# An antibody Fv against ribosomal protein L7Ae

The target was ribosomal protein L7Ae from Bacillota: MQDRILALLGIAARAGKIVSGGFSAEEAVRSRKARLVIIAKDAKNNTIKKFTDKCSFYKIPVCFYGSKDTLGHAVGREDRACVAVTDRGLAESIERLFEDLGKGGCDGNENQ

The starting Fv, numbered sequentially along each chain, was: VH: QVQLVQSGAEVKKPGSSVKVSCKASGYTSNVPYNNWVRQAPGQGLEWMGRIQTYYGITDYNGKFKGRVTITADKSTSTAYMELSSLRSEDTAVYYCARYRLLTMAPYYWGQGTLVTVSS VL: DIVMTQTPLSLPVTPGEPASISCRSSKSLLLNNDDHSLYWYLQKPGQSPQLLIYQVSNRASGVPDRFSGSGSGTDFTLKISRVEAEDVGVYYCAQNYGTTSTFGGGTKVEIK

Structure prediction before any mutation:
Amino acid sequence: MQDRILALLGIAARAGKIVSGGFSAEEAVRSRKARLVIIAKDAKNNTIKKFTDKCSFYKIPVCFYGSKDTLGHAVGREDRACVAVTDRGLAESIERLFEDLGKGGCDGNENQ
Amino acid sequence: QVQLVQSGAEVKKPGSSVKVSCKASGYTSNVPYNNWVRQAPGQGLEWMGRIQTYYGITDYNGKFKGRVTITADKSTSTAYMELSSLRSEDTAVYYCARYRLLTMAPYYWGQGTLVTVSS
Amino acid sequence: DIVMTQTPLSLPVTPGEPASISCRSSKSLLLNNDDHSLYWYLQKPGQSPQLLIYQVSNRASGVPDRFSGSGSGTDFTLKISRVEAEDVGVYYCAQNYGTTSTFGGGTKVEIK
């Protein structure tokens, strides 16, 4: 079964709606071009703290999902500690998929 | 779906402390913010503080500085609010609330916990 | 701290008629991308608060389209196009602009 959140990130990347890479993602957060930031669960502590602090300051939604490897692969890159979704509609679709995980209608992320 | 279940009502004497718990279910660990809001009888809503549950970063309403402590236990999906040096004006219903991912504001609310402070 | 001032404090309404609630902040709530960190809540009698509107004009899930929000800078409005009996309760605006949040004093909507 394909991970629907990672698949949607791939669609977003092909549509030019993903910013990844530390410097570019930080700028997307500062400008609020980022509509949602997803941080890999295995990102280094310094990276997690940096993005969590910035997202709190600039009022950007932030969540934790996947790994550096799976996020990177989903967006057509090598390892990525975080990705920023820049399209509101795609961010809303990702939110709905997270709600489905909460209902138990999708496989739990940790058990895949 | 997401449910926030708070600990039961408490009756406390002035000068004591209270610790209210808030257990989340429904996979809210992906959205790390937990807020506490209180409401005195017949009064409006008053924000007390919030915790970012990944690193324990807290922000407090300065009105409560030194008296309120907010903590979280990620392993049990439970947040806590402790209010010390209780006074009669601390009599209120205490709510926990969590963000939904994109709202960046309280969306899921607990049932509230009545804390009565009386001699 | 950002002070949130609501008017009116009490709003008796006839079912089927429109209602309008004003919220003014002591400081601009404008964010870097022209969003504003302004929210509306309803607390029905005997219930916990519920989010109605986030970031000025976005209805939360399940909120009927008779509720709409507008405004910018320091001046914001919640409108109910046709009040229904289930809409009674206390309405609060709130800001989440800085590191702290504050609520307005509330507007009690009741059937006259």
């Amino acid at each position: 079964m394909q991970d629907r959140i990672l698949a949607l990130l791939g669609i977003a990347a092909r549509a030019g709606k993903i910013v990844s890479g530390g410097f570019s993602a930080e700028e997307a957060v500062r400008s609020r071009k980022a509509r949602l930031v997803i941080i890999a669960k295995d990102a280094k502590n310094n990276t997690i703290k940096k993005f969590t602090d910035k997202c709190s300051f600039y009022k950007i939604p932030v969540c934790f999902y996947g790994s550096k490897d799976t996020l990177g692969h989903a967006v057509g890159r090598e390892d990525r500690a975080c990705v920023a979704v820049t399209d509101r509609g795609l961010a809303e679709s990702i939110e709905r998929l997270f709600e489905d995980l909460g209902k138990g209608g999708c496989d739990g992320n940790e058990n895949q | 779906q997401v449910q926030l279940v708070q600990s039961g009502a408490e009756v406390k004497k002035p000068g004591s402390s209270v610790k209210v718990s808030c257990k989340a279910s429904g996979y809210t660990s992906n959205v790390p913010y937990n807020n506490w809001v209180r409401q005195a009888p017949g009064q409006g809503l008053e924000w007390m503080g919030r915790i970012q549950t990944y690193y324990g970063i807290t922000d407090y309403n300065g009105k409560f500085k030194g008296r309120v402590t907010i903590t979280a236990d990620k392993s049990t999906s439970t947040a806590y609010m402790e209010l010390s040096s209780l006074r009669s004006e601390d009599t209120a219903v205490y709510y926990c609330a969590r963000y939904r991912l994109l709202t960046m504001a309280p969306y899921y609310w607990g049932q509230g916990t009545l804390v009565t402070v009386s001699s | 701290d950002i002070v949130m001032t609501q008017t009116p404090l009490s709003l008796p309404v006839t079912p089927g008629e429109p209602a309008s609630i004003s919220c003014r902040s002591s400081k601009s709530l404008l964010l870097n991308n022209d969003d504003h960190s302004l929210y509306w809540y309803l607390q029905k009698p005997g219930q916990s608060p519920q989010l109605l509107i986030y970031q000025v004009s976005n209805r939360a899930s399940g909120v009927p389209d008779r509720f709409s929000g507008s405004g910018s800078g320091t001046d914001f409005t919640l409108k109910i196009s046709r009040v229904e009996a289930e809409d009674v309760g206390v309405y609060y605006c709130a800001q989440n602009y800085g590191t702290t949040s504050t609520f307005g004093g509330g507007t009690k909507v009741e059937i006259k």

All structures here were computed rather than measured, so every effect on binding is a prediction.

## The H1, H2 and L2 loops

The first step, heavy-chain Y55E + light-chain N58D, may well have tightened binding, according to the model. In H2, the tyrosine had lain against target I48 and K49 and hydrogen-bonded to the backbone of N45; glutamate kept I48 and bonded to T52 instead. In L2, aspartate turned a hydrogen bond with target R88 into a salt bridge, a plausible source of the gain. The pair became the incumbent.

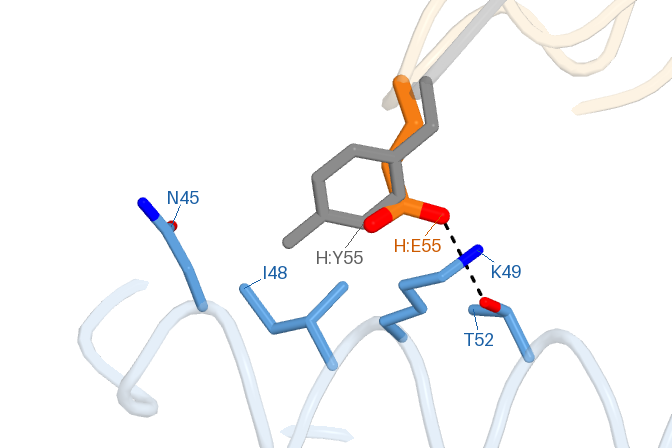
Heavy-chain Y55E beside target N45, I48, K49 and T52, with the old side chain gray, the new one orange and target residues blue. Throughout, dashed lines are the polar contacts of just the one model drawn; some don't hold up in repeat predictions, and the text doesn't count them.

Heavy-chain S29L + N30V was predicted to bind more loosely than the incumbent and was dropped. In H1, position 29 went from no stable contact to grazing the target's tail. Valine at 30 still met target F98 and paired backbones with F64, but lost asparagine's additional hydrogen bond to that backbone. Light-chain N33 also lost its bond to target R32.

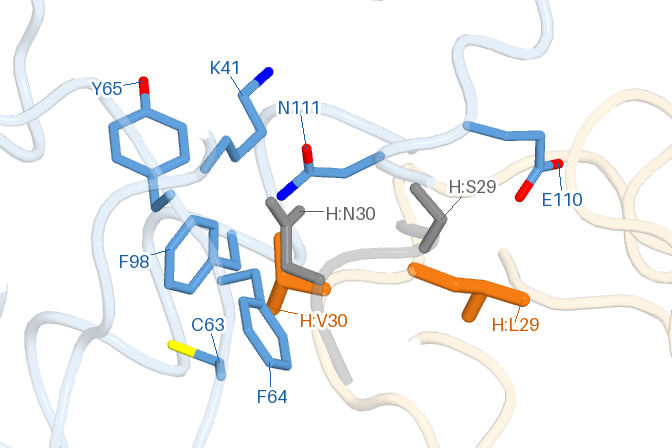
Heavy-chain S29L + N30V near target C63, F64, F98 and E110.

Heavy-chain N30V + Q52R + light-chain D58R performed on par with the incumbent in the predictions, and was not kept. Valine held only target F98. In H2, arginine replaced a glancing glutamine, bonding to target T52 and forming a salt bridge with D53, though close to the positive K49. Light-chain R58 traded the salt bridge with target R88 for like-charge contact. Gains and losses may have cancelled.

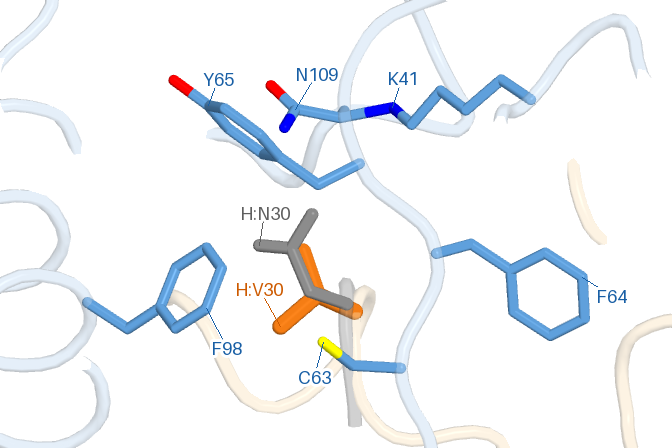
Heavy-chain N30V near target C63, F64 and F98.

## The H3 loop and its surroundings

Modelled next was heavy-chain Y54D + R100S, which appeared to impair binding severely and was discarded. The H2 tyrosine had rested on target I48 and F64 and bonded to the backbone of K41, while the H3 arginine had formed salt bridges with target E95 and E99. The variant could not be placed reliably. Losing aromatic cover, charge pairing or both could account for that.

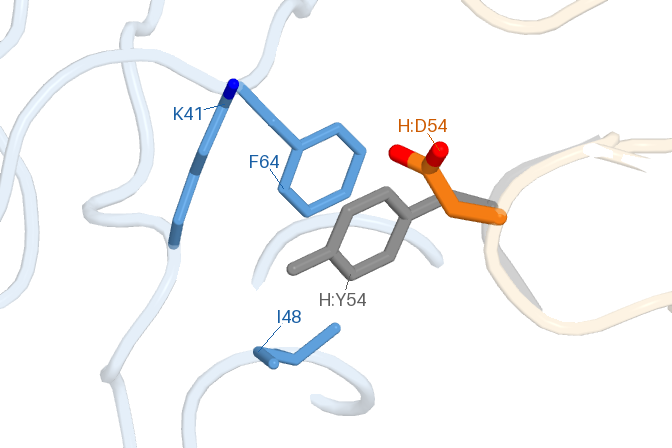
Heavy-chain Y54D, laid onto the earlier pose, with target K41, I48 and F64.

Heavy-chain M104T + light-chain D58E + G98L was a stronger predicted binder and became the incumbent. In H3, the smaller threonine kept methionine's contacts with target K59 and P61 but not I60. Light-chain E58 only brushed target R88, and in L3 the leucine preserved glycine's backbone hydrogen bond to target K59. The contacts did not explain the improvement.

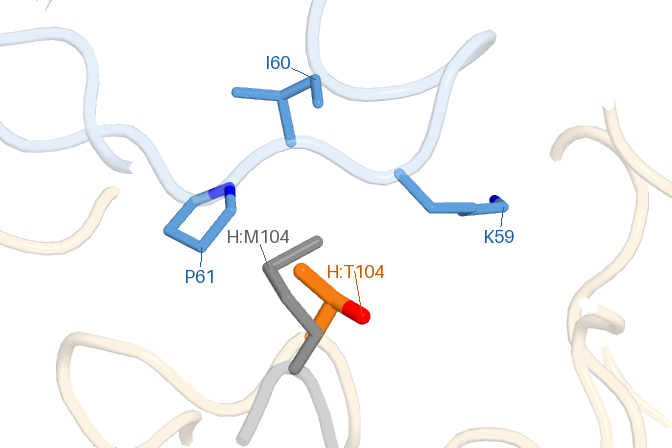
Heavy-chain M104T beside target K59, I60 and P61.

Heavy-chain T104E + light-chain Q55W may well have bound far less tightly, the model suggested, and was rejected. The threonine had sat against target K59 and P61, and the L2 glutamine had skimmed target R32 and K59. No dependable arrangement emerged. A charge beside the nonpolar proline, or a bulky ring at the rim, may have fitted poorly.

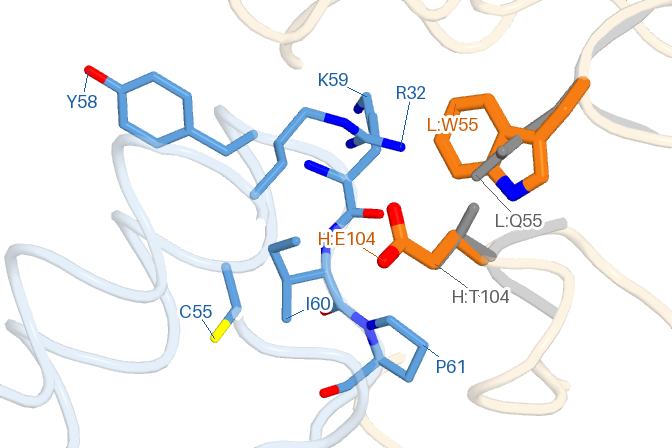
Heavy-chain T104E + light-chain Q55W, laid onto the earlier pose, near target R32, K59 and P61.

Heavy-chain N30H + L101Y + light-chain N96F was computed to be much looser and was set aside. Heavy-chain N30 had bonded to the backbone of target F64, and light-chain N96, in L3, to target K59 through its own backbone. Heavy-chain L101, in H3, had nestled among target L36, C63, I94, E95 and F98. The variant's position was uncertain, but that largely hydrophobic pocket may have lacked room for tyrosine and its hydroxyl.

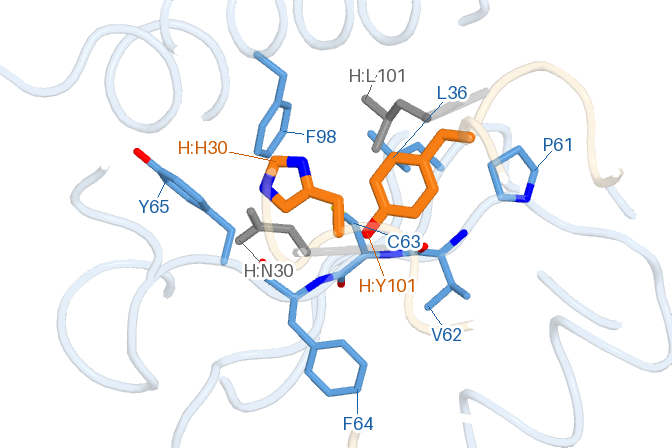
Heavy-chain N30H + L101Y, laid onto the earlier pose, near target L36, C63, F64 and F98.

## The H1 flank and neighbouring loops

Heavy-chain S29F + Y33L + E55L performed far worse than the incumbent in the predictions and went no further. Phenylalanine at the previously idle position 29 merely grazed target E110. Leucine at 33, also in H1, gave up tyrosine's faint contacts with target T52 and S56, and leucine at 55 kept target I48 but lost K49. Heavy-chain N30 lost its bonds to target F64, suggesting that H1 had shifted.

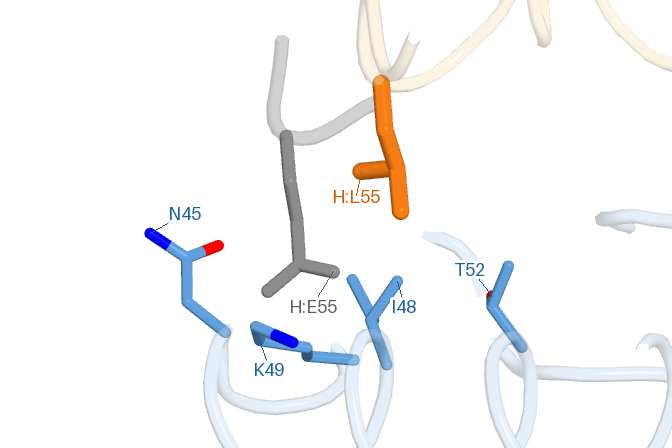
Heavy-chain E55L beside target N45, I48, K49 and T52.

When modelled, heavy-chain Y27T + light-chain N96F appeared to weaken binding greatly, and the incumbent stood. The H1 tyrosine had lain across target F98 and E99, a surface threonine was probably too short to cover. With no trustworthy placement, this could not be separated from the effect of phenylalanine at the L3 position that had bonded to target K59.

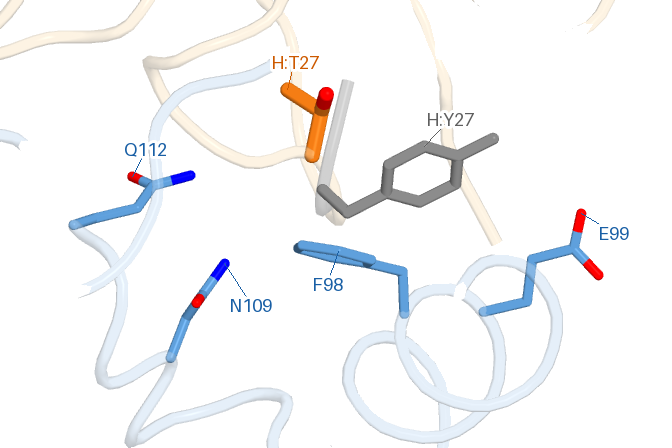
Heavy-chain Y27T, laid onto the earlier pose, near target F98 and E99.

Heavy-chain S29L + E55N was a stronger binder by prediction and became the incumbent. Like serine, the leucine made no lasting contact, while asparagine touched target I48, K49 and T52 only lightly, loosening glutamate's hold on I48 and K49. Any benefit was probably indirect: heavy-chain N30, Q52 and I57 settled against target F98, T52 and K49, respectively.

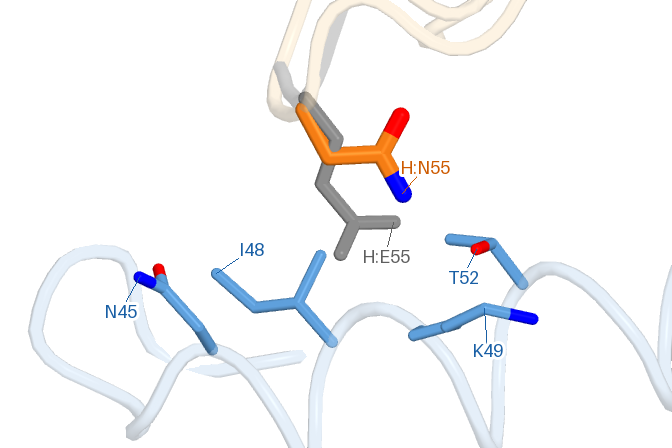
Heavy-chain E55N beside target N45, I48, K49 and T52.

Heavy-chain Y27M + L101Y may well have bound much less tightly, judging by the model, and was not retained. It replaced both the ring on target F98 and E99 and the leucine in the pocket beside F98, and yielded no reliable complex. Each position had now fared badly twice, though never when mutated alone.

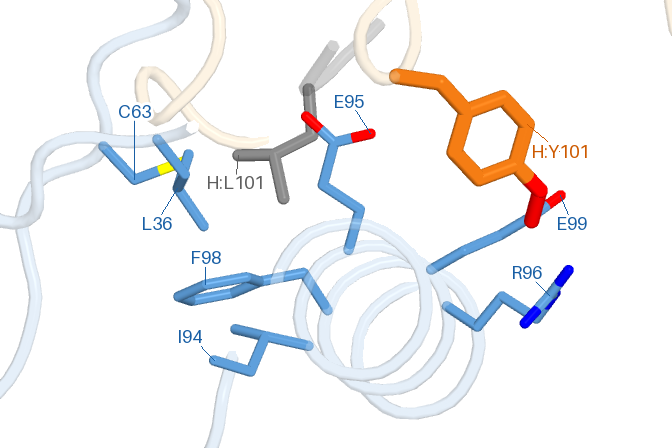
Heavy-chain L101Y among target L36, C63, I94, E95 and F98.

## The H3 tip, H1 and the light-chain rim

Heavy-chain L102Y + T104W + light-chain L31Y was expected to be far looser and was dropped. Heavy-chain L102 had fitted among target L36, P61, A91, E92 and E95, with heavy-chain T104 against target I60 and P61. In L1, the leucine had lain along target R32 and K59. The model found no convincing fit, perhaps because the large rings crowded these close contacts.

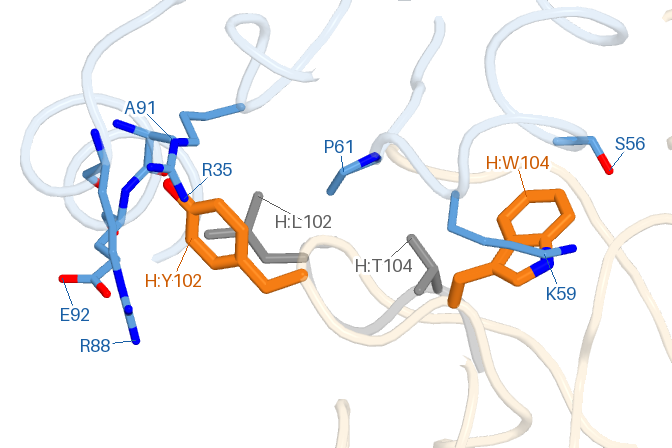
Heavy-chain L102Y + T104W, laid onto the earlier pose, near target K59, P61, A91 and E92.

Heavy-chain Y27V + light-chain N96D performed far worse in the predictions and was rejected. Valine left target F98 and E99 for G102, and heavy-chain L101 lost target I94. Aspartate kept the backbone bond to target K59 and added a salt bridge, which did not rescue the variant.

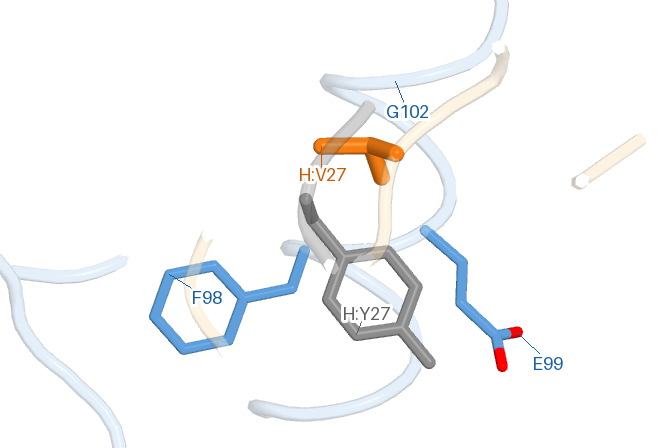
Heavy-chain Y27V near target F98, E99 and G102.

The modelled heavy-chain Y27T + light-chain D35E appeared to impair binding sharply and was also rejected. Threonine abandoned target F98 and E99, only skimming G102 and G105. In L1, glutamate kept aspartate's salt bridge to target R32 and added one to R35. Meanwhile, heavy-chain N30 lost target F98 and heavy-chain L101 lost target I94, suggesting that the tyrosine had supported the surrounding interface.

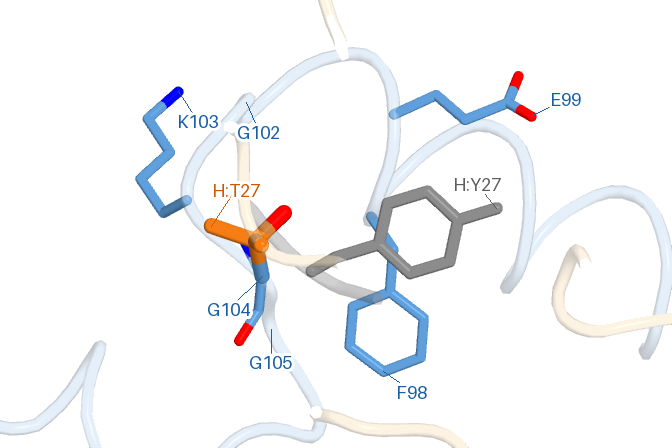
Heavy-chain Y27T near target F98, E99, G102 and G105.

## The whole interface

The best design came from the tenth step and was predicted to bind far better than the start, with a confidently modelled interface. It carried heavy-chain S29L + Y55N + M104T and light-chain N58E + G98L: VH: QVQLVQSGAEVKKPGSSVKVSCKASGYTLNVPYNNWVRQAPGQGLEWMGRIQTYNGITDYNGKFKGRVTITADKSTSTAYMELSSLRSEDTAVYYCARYRLLTTAPYYWGQGTLVTVSS VL: DIVMTQTPLSLPVTPGEPASISCRSSKSLLLNNDDHSLYWYLQKPGQSPQLLIYQVSERASGVPDRFSGSGSGTDFTLKISRVEAEDVGVYYCAQNYLTTSTFGGGTKVEIK

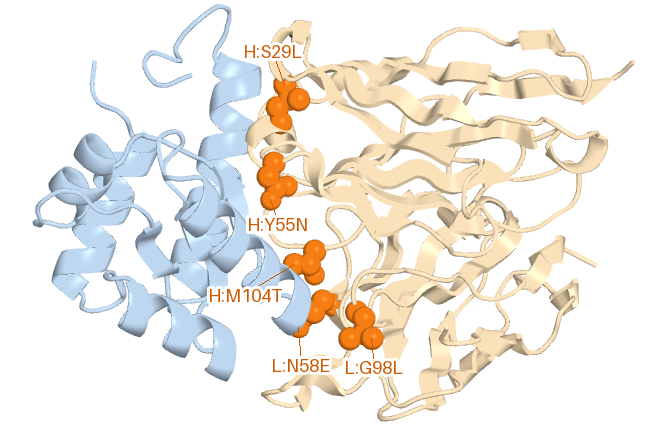
The final complex, with the target pale blue, the binder pale orange and side chains that differ from the start as orange spheres.

The predictions favored a hydrophobic core of heavy-chain L101 and L102 against target L36, P61, C63, I94 and F98, with a compact, uncharged residue at heavy-chain 104. They also favored tyrosines at heavy-chain 27, over target F98 and E99, and at heavy-chain 54, on target F64. Every variant that replaced heavy-chain Y27 fared far worse, although each carried another mutation.

Around that core, the favored design paired heavy-chain R100 with target E95 and E99, light-chain D35 with target R32, and light-chain E58 with target R88. It kept hydrogen bonds from heavy-chain N30 to target F64 and from light-chain N96 and L98 to target K59, while heavy-chain 55 accepted polar side chains. Since mutations always came in groups, these remain inferences, but the predictions argued against putting large aromatics at heavy-chain 101, 102 or 104, or relying on extra rim salt bridges to offset lost packing around target F98.